# A nanobody against a helical face of a sigma 54 modulation protein

A valine stood out from a helix at the centre of this site, with small alanines beside it and charged side chains around the rim. It belonged to the target, the sigma 54 modulation protein / S30EA ribosomal protein from Alphaproteobacteria.

Target sequence: MLVQINTDNRVEGNEVANAAIEERLRERLSRFADRLTRVEVHVRDVDGDRNGGQGIAVSLEARPAGGQPIAVNDQAATVDSAVAGALRKAVDILDRSFAKQDAVR

Starting nanobody (VHH): EVQLVESGGGLVQPGRSLTLSCAASGSITDRDIMGWYRQAPGKQRELVAAIFGKGILYADSVKGRFTISRDNAKNSIYLQMNSLRPEDTALYYCARVELNYGYTVYWGQGTQVTVSS

Predicted starting complex, target first:
């Protein structure tokens, strides 16, 4: 499973932060690792420097070895919360999607 | 506000070892992203090592010689530096990376490591 973390121009990149987010992705998606080829995450500052409620947007795309890619989004006050929210949504969709595939087989 | 206090720097001969310590004023858990950076005179501050959960990241120049560790009971991280070389001479900073409104880095004041014969 290839993992890619990207930030837009308004979120300053950080090598350690990206490695930490990747570690969290790999841990949370570990039970799907045999069925995913790629996971891509984008972290974006949607309100410039700061907005007290919803300043960070995260999008996540997961590509299964077979079937359609899934994409989820979350928005939160912090990078930590937005990443966690996007991961929760991705896990829910992957669970449902793979359960349907497994039931047809 | 998290405070970071480094200790353990000093003057050592090439080939010797040192252990740096960094004590945090607040609790440290496996979810915290912490590390060591260094800045030599005339150079940019560079990553040395970082620890985040079960993950560890080392700069290529220190792999195999340096080891980062964390002791949550003591709210501390450590950098064991073996086989020290003159090019390891720098001011070493403890850092905490927070995933808040961006990637905020909180720095300690630094501890000097000097490697010379």
């Amino acid at each position: 499973m290839l993992v890619q973390i990207n930030t837009d121009n308004r979120v300053e990149g950080n090598e350690v932060a990206n490695a930490a987010i990747e570690e969290r992705l790999r841990e949370r998606l570990s039970r799907f690792a045999d069925r995913l080829t790629r996971v891509e995450v984008h972290v974006r500052d949607v309100d410039g420097d700061r907005n007290g409620g919803q300043g960070i947007a995260v999008s996540l795309e997961a590509r299964p070895a077979g079937g359609q890619p899934i994409a989820v989004n979350d928005q939160a006050a912090t990078v930590d919360s937005a990443v966690a929210g996007a991961l929760r949504k991705a896990v829910d969709i992957l669970d449902r999607s793979f359960a349907k595939q497994d039931a047809v087989r | 506000e998290v405070q970071l206090v480094e200790s353990g720097g000093g003057l050592v001969q090439p080939g010797r070892s040192l252990t740096l310590s960094c004590a945090a004023s607040g609790s440290i858990t496996d979810r915290d992203i912490m590390g060591w950076y260094r800045q030599a005179p005339g150079k940019q501050r560079e990553l040395v090592a970082a620890i985040f959960g079960k993950g560890i990241l080392y700069a290529d120049s220190v792999k195999g010689r340096f080891t980062i560790s964390r002791d949550n009971a003591k709210n501390s991280i450590y950098l064991q530096m073996n086989s020290l070389r003159p090019e390891d001479t720098a001011l070493y900073y403890c850092a905490r990376v927070e995933l808040n409104y961006g990637y905020t880095v909180y720095w300690g004041q630094g501890t000097q490591v000097t490697v010379s014969s």

Every structure here was predicted, and every outcome was computed from those models rather than measured. Numbering runs sequentially along each chain and follows no antibody scheme.

At the start, binder L47 and A50 covered that valine, target V16, while binder I33, F52 and L57 lay along the same helix. CDR3 reached across to target V79 and D80. Each swap was made in the binder and compared with the current lead, initially the starting design.

## Round 1: A50V

A50V enlarged a CDR2 alanine that rested against target V16. The variant ranked worse. Valine kept that contact, but binder Y103 lost target V79, and binder K54 gained a backbone hydrogen bond to target E23. The extra bulk probably nudged the nanobody out of position.

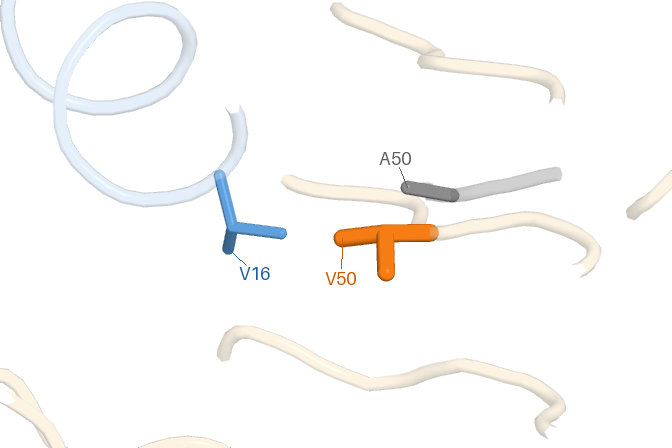
A50V beside target V16, with the old side chain gray, the new one orange and target residues blue. Dashes in these pictures mark polar contacts in a single prediction; the description keeps to bonds found in a majority of the models.

## Round 2: L99V

L99V shortened a CDR3 leucine that packed against target A17, V79 and D80 and made backbone-to-backbone hydrogen bonds with the latter two. The predicted loss was large. Valine kept only the V79 packing, and binder R31 lost its hydrogen bond to target R24. A shorter, beta-branched side chain apparently could not span both helices.

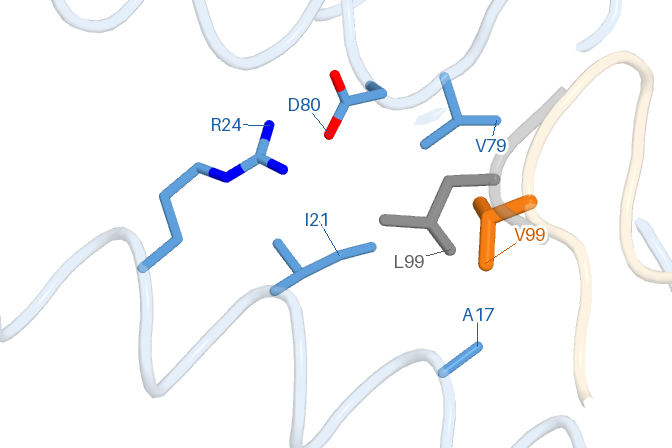
L99V among target A17, I21, R24, V79 and D80.

## Round 3: G102L

G102L added a side chain to a CDR3 glycine that grazed target V79. The ranking was essentially unchanged, and glycine stayed. Leucine found no steady partner on the target, so it presumably buried little extra surface.

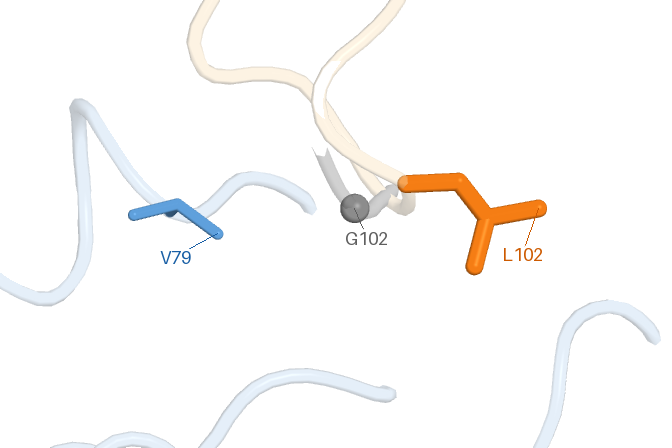
G102L with target V79.

## Round 4: N100G

N100G removed the side chain of a CDR3 asparagine whose backbone hydrogen-bonded to that of target V79. It ranked better and became the current lead. The bond persisted, so the contacts did not explain the gain. Glycine may have let the loop adopt its bound shape with less strain.

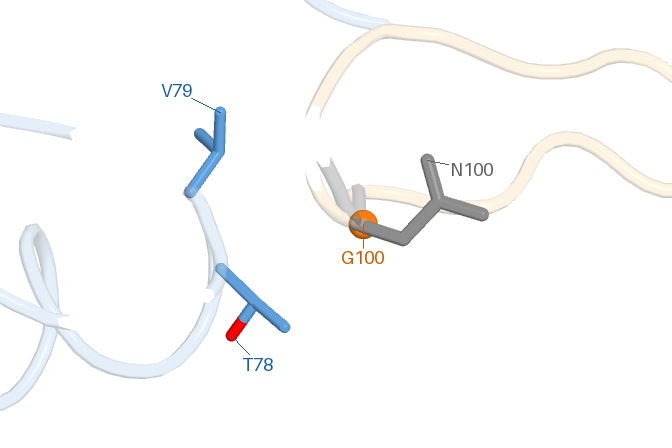
N100G beside target T78 and V79.

## Round 5: V97R

V97R put a long, charged side chain where a CDR3 valine touched target V16. The design ranked far worse, and the complex could not be modelled with confidence. No new contacts could be trusted, but arginine was probably too large and polar for this hydrophobic spot.

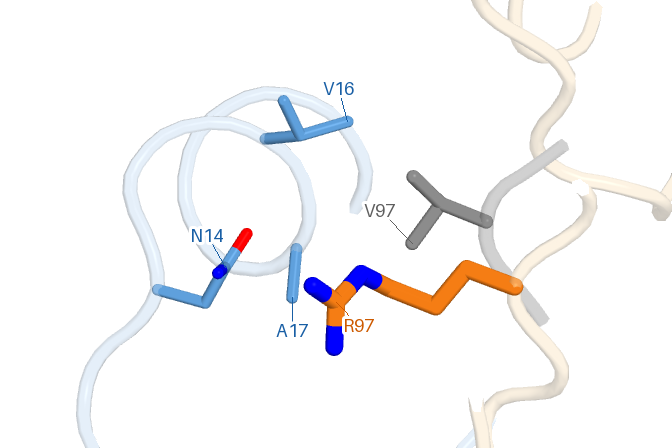
V97R with target N14, V16 and A17.

## Round 6: Y101E

Y101E replaced a CDR3 tyrosine that hydrogen-bonded to target D45 and lay against target G55 and I56. The result was a predicted gain, and the current lead became N100G/Y101E.

Glutamate only brushed target D45, I56, A77 and T78. Elsewhere, binder framework R45 gained packing and a salt bridge with target E12, and binder V97 reached target A17. Giving up the tyrosine's contacts may have let the nanobody settle better against the central helix.

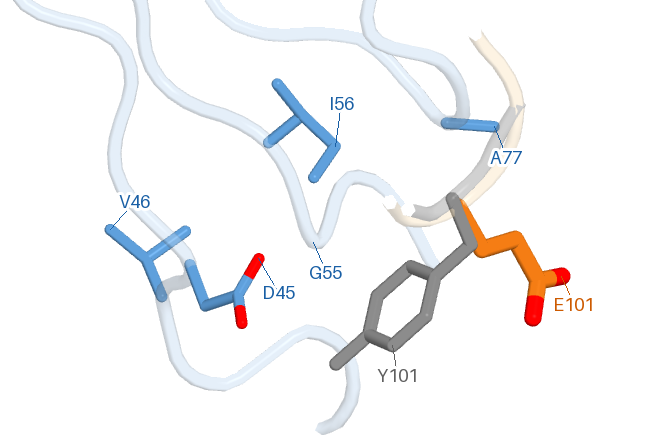
Y101E near target D45, V46, G55, I56 and A77.

## Round 7: I33M

I33M exchanged a CDR1 isoleucine, seated on target A20, for a longer and more flexible residue. A large predicted loss followed. Methionine still touched A20, and binder G55 gained a backbone hydrogen bond to target E23. However, binder R31, L57 and V97 lost contacts with target R24, E15 and A17, respectively, suggesting a disturbed fit along the helix.

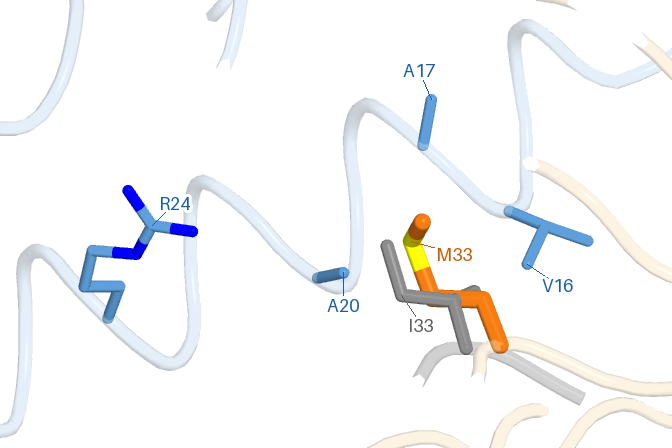
I33M with target V16, A17, A20 and R24.

## Round 8: R31E

R31E reversed a CDR1 charge. The arginine had formed a salt bridge with target D80 and a backbone hydrogen bond to target R24, whose positive charge lay close to its own. This variant ranked worse.

The backbone bond survived, but the bridge did not. Binder R45 also lost its bridge to target E12, and binder Y103 its hydrogen bond to target N18. Pairing with D80 seemed to matter more than relieving repulsion from R24.

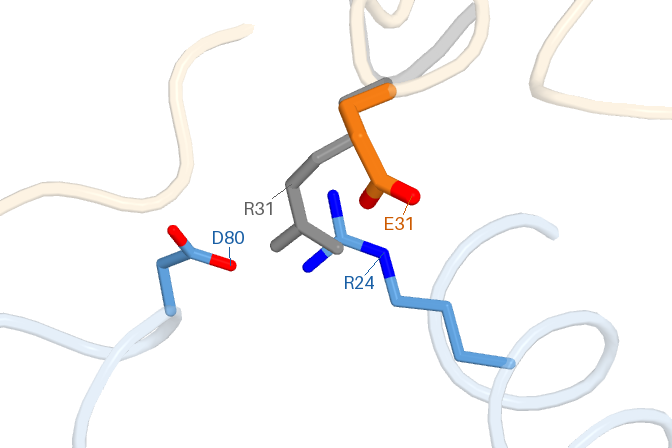
R31E with target R24 and D80.

## Round 9: G102E

G102E placed an acid at the CDR3 glycine, which now lightly touched target I56 and V79. It ranked far worse. Glutamate merely skimmed target V11. Binder R45 came away from target E12, and target V16 lost binder V97 while gaining binder L57. The loop may have rearranged to accommodate the side chain.

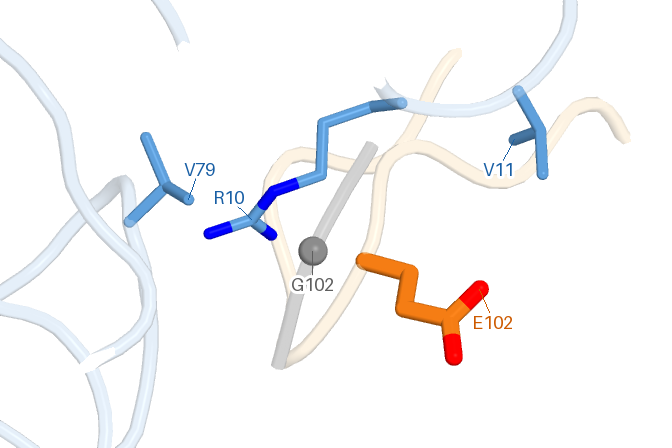
G102E near target R10, V11 and V79.

## Round 10: I33L

I33L moved the branch point of the side chain resting on target A20. The outcome was a predicted loss. Leucine touched both target V16 and A20, yet binder R31 lost its hydrogen bond to target R24, and binder V97 shifted from target A17 to G13. As with methionine, binder G55 bonded to target E23. Isoleucine's particular shape probably kept the neighbouring contacts aligned.

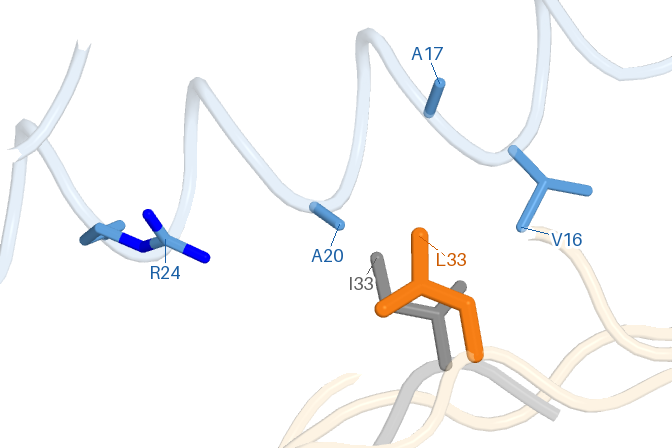
I33L with target V16, A17, A20 and R24.

## Round 11: V105L

V105L lengthened a CDR3 valine that just reached target G13. The design ranked worse, although leucine packed against target E12 and G13. Nothing was visibly lost elsewhere, so the contacts left this result unexplained.

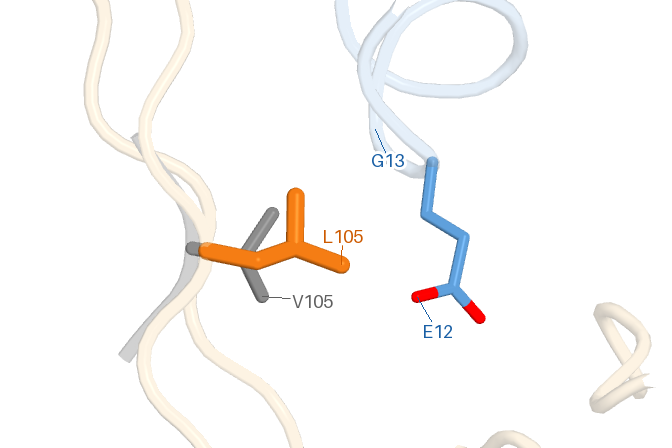
V105L beside target E12 and G13.

## Round 12: G55S

G55S gave a small polar side chain to a CDR2 glycine in glancing contact with target E23. The swap brought a large predicted loss. Serine hydrogen-bonded to E23, which hardly accounted for the drop. Perhaps this turn needed a backbone conformation that glycine adopts more easily.

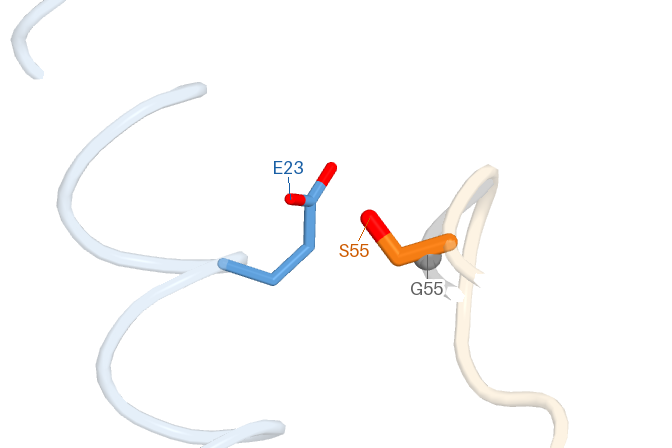
G55S beside target E23.

## Round 13: R31S

R31S trimmed the CDR1 arginine that bridged to target D80 and bonded through its backbone to target R24. It ranked worse than the current lead. Serine made no lasting contact with the target. As with glutamate, the missing salt bridge was a likely cost.

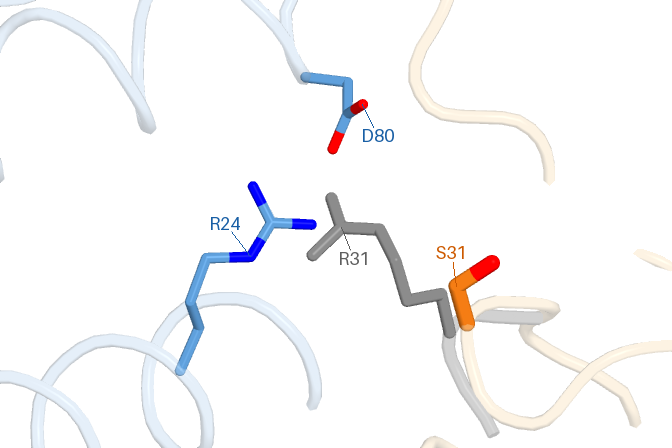
R31S with target R24 and D80.

## Round 14: G102I

G102I introduced a beta-branched hydrophobic residue at the glycine skirting target I56 and V79. The predicted loss was large. Isoleucine scarcely reached target N9, and its binder neighbour Y103 lost target I21. A more restricted backbone may have distorted the loop.

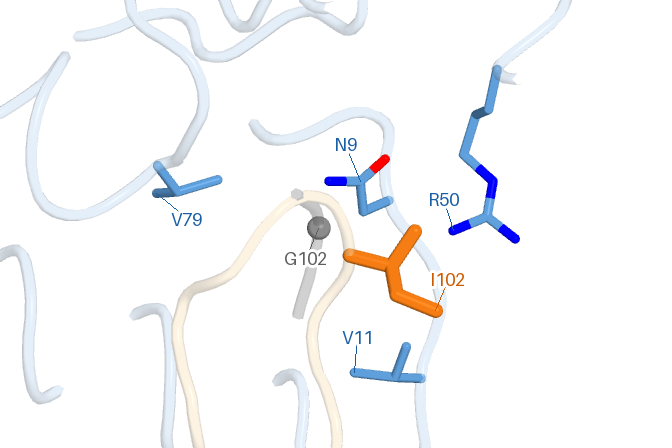
G102I with target N9, V11, R50 and V79.

## Round 15: G102T

G102T put a smaller, polar residue at the same glycine near target I56 and V79. This ranked worse, with threonine only grazing target V11.

Glutamate, isoleucine and threonine may all have cost the loop useful flexibility without earning a firm contact. Leucine had been neutral, but that was before N100G/Y101E, so the preference for glycine may have depended on the surrounding loop.

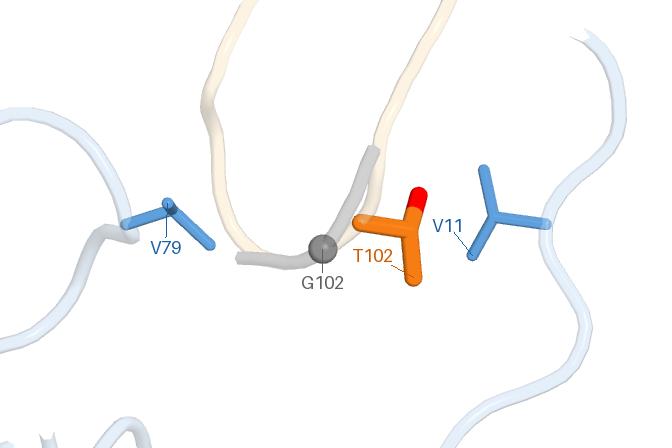
G102T near target V11 and V79.

## Round 16: Y103I

Y103I replaced a CDR3 tyrosine that packed against target T7, V11, N14, A17, I21 and V79 and hydrogen-bonded to target N18. The variant ranked better, making N100G/Y101E/Y103I the current lead.

Isoleucine retained only target T7, V11 and A17. Binder R45 lost its packing on target E12, though not the salt bridge, and binder V97 left target A17. These losses did not explain the gain, but a compact aliphatic group may have fitted more comfortably than the ring.

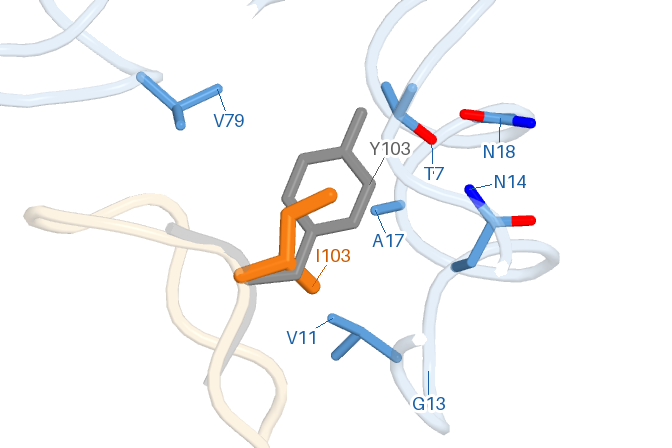
Y103I among target T7, V11, G13, N14, A17, N18 and V79.

## Round 17: E101N

E101N removed the charge from the CDR3 glutamate lying loosely beside target I56, A77 and T78. The ranking held about level, and glutamate was retained. Asparagine made the same faint contacts, suggesting that the gain in round 6 owed more to removing tyrosine than to adding a charge.

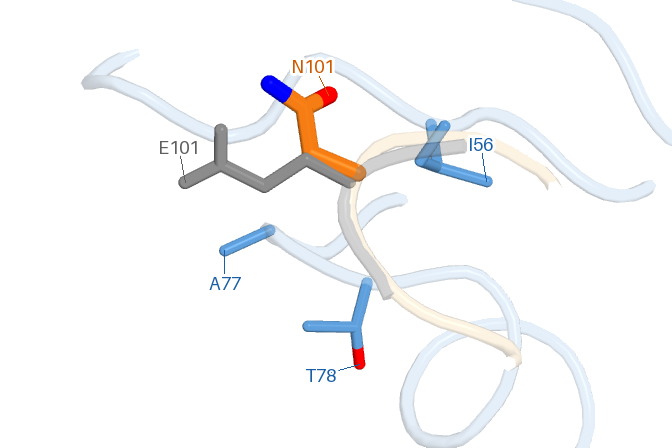
E101N near target I56, A77 and T78.

## Round 18: L99Y

L99Y put an aromatic ring in place of the leucine spanning target A17, V79 and D80. It ranked far worse. Tyrosine packed against target A17, I21 and V79 and hydrogen-bonded to the A17 backbone, but the backbone bonds to V79 and D80 disappeared. Binder R31 also left target R24, and binder I103 moved from target T7 to G13. Since valine had broken the same backbone bonds, leucine's size and shape probably held that pairing in place.

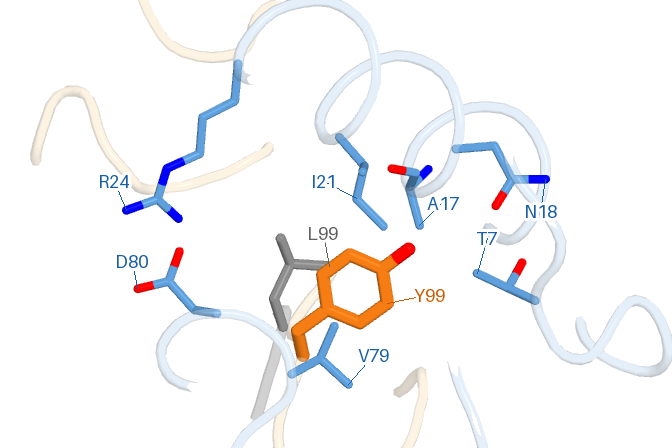
L99Y among target T7, A17, N18, I21, R24, V79 and D80.

## Round 19: V97S

V97S made the CDR3 residue against target V16 smaller and polar. A large predicted loss resulted. Serine kept only a slight touch on V16. Together with the arginine result, this suggested a need for a compact hydrophobic side chain.

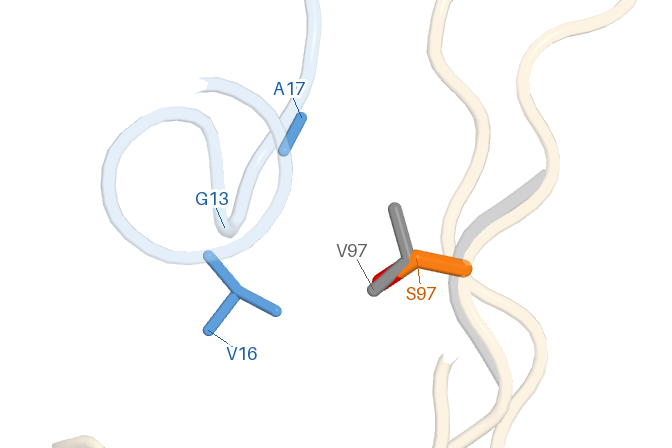
V97S with target G13, V16 and A17.

## The best design and what the target wants

The best design was N100G/Y101E/Y103I, which ranked far better than the start and had a confidently predicted interface.

Final sequence: EVQLVESGGGLVQPGRSLTLSCAASGSITDRDIMGWYRQAPGKQRELVAAIFGKGILYADSVKGRFTISRDNAKNSIYLQMNSLRPEDTALYYCARVELGEGITVYWGQGTQVTVSS

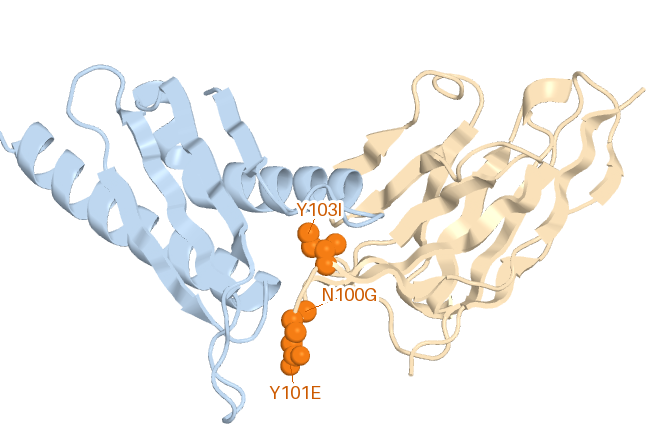
The whole final complex, with the target pale blue, the binder pale orange and the side chains changed from the start as orange spheres.

The predictions favored closely fitted hydrophobic side chains along the central helix: binder A50 and V97 on target V16, binder I33 on target A20, and binder I103 against target T7, V11 and A17. Binder L99 linked that helix to target V79 and D80, where it and binder G100 supplied backbone hydrogen bonds. Binder L47, F52, L57 and W107 completed the surface but were never varied.

At the rim, the models favored arginine at binder position 31, opposite target D80, and showed an untested salt bridge from binder R45 to target E12. Within the binder's loops, they preferred glycine at 55, 100 and, in the later designs, 102. At 101, a polar residue smaller than tyrosine served best, charged or not.

The predictions argued against reshaping binder I33 or L99, enlarging A50 or V105, or making V97 polar. Added contacts often accompanied a predicted loss, whereas every retained swap made a side chain smaller.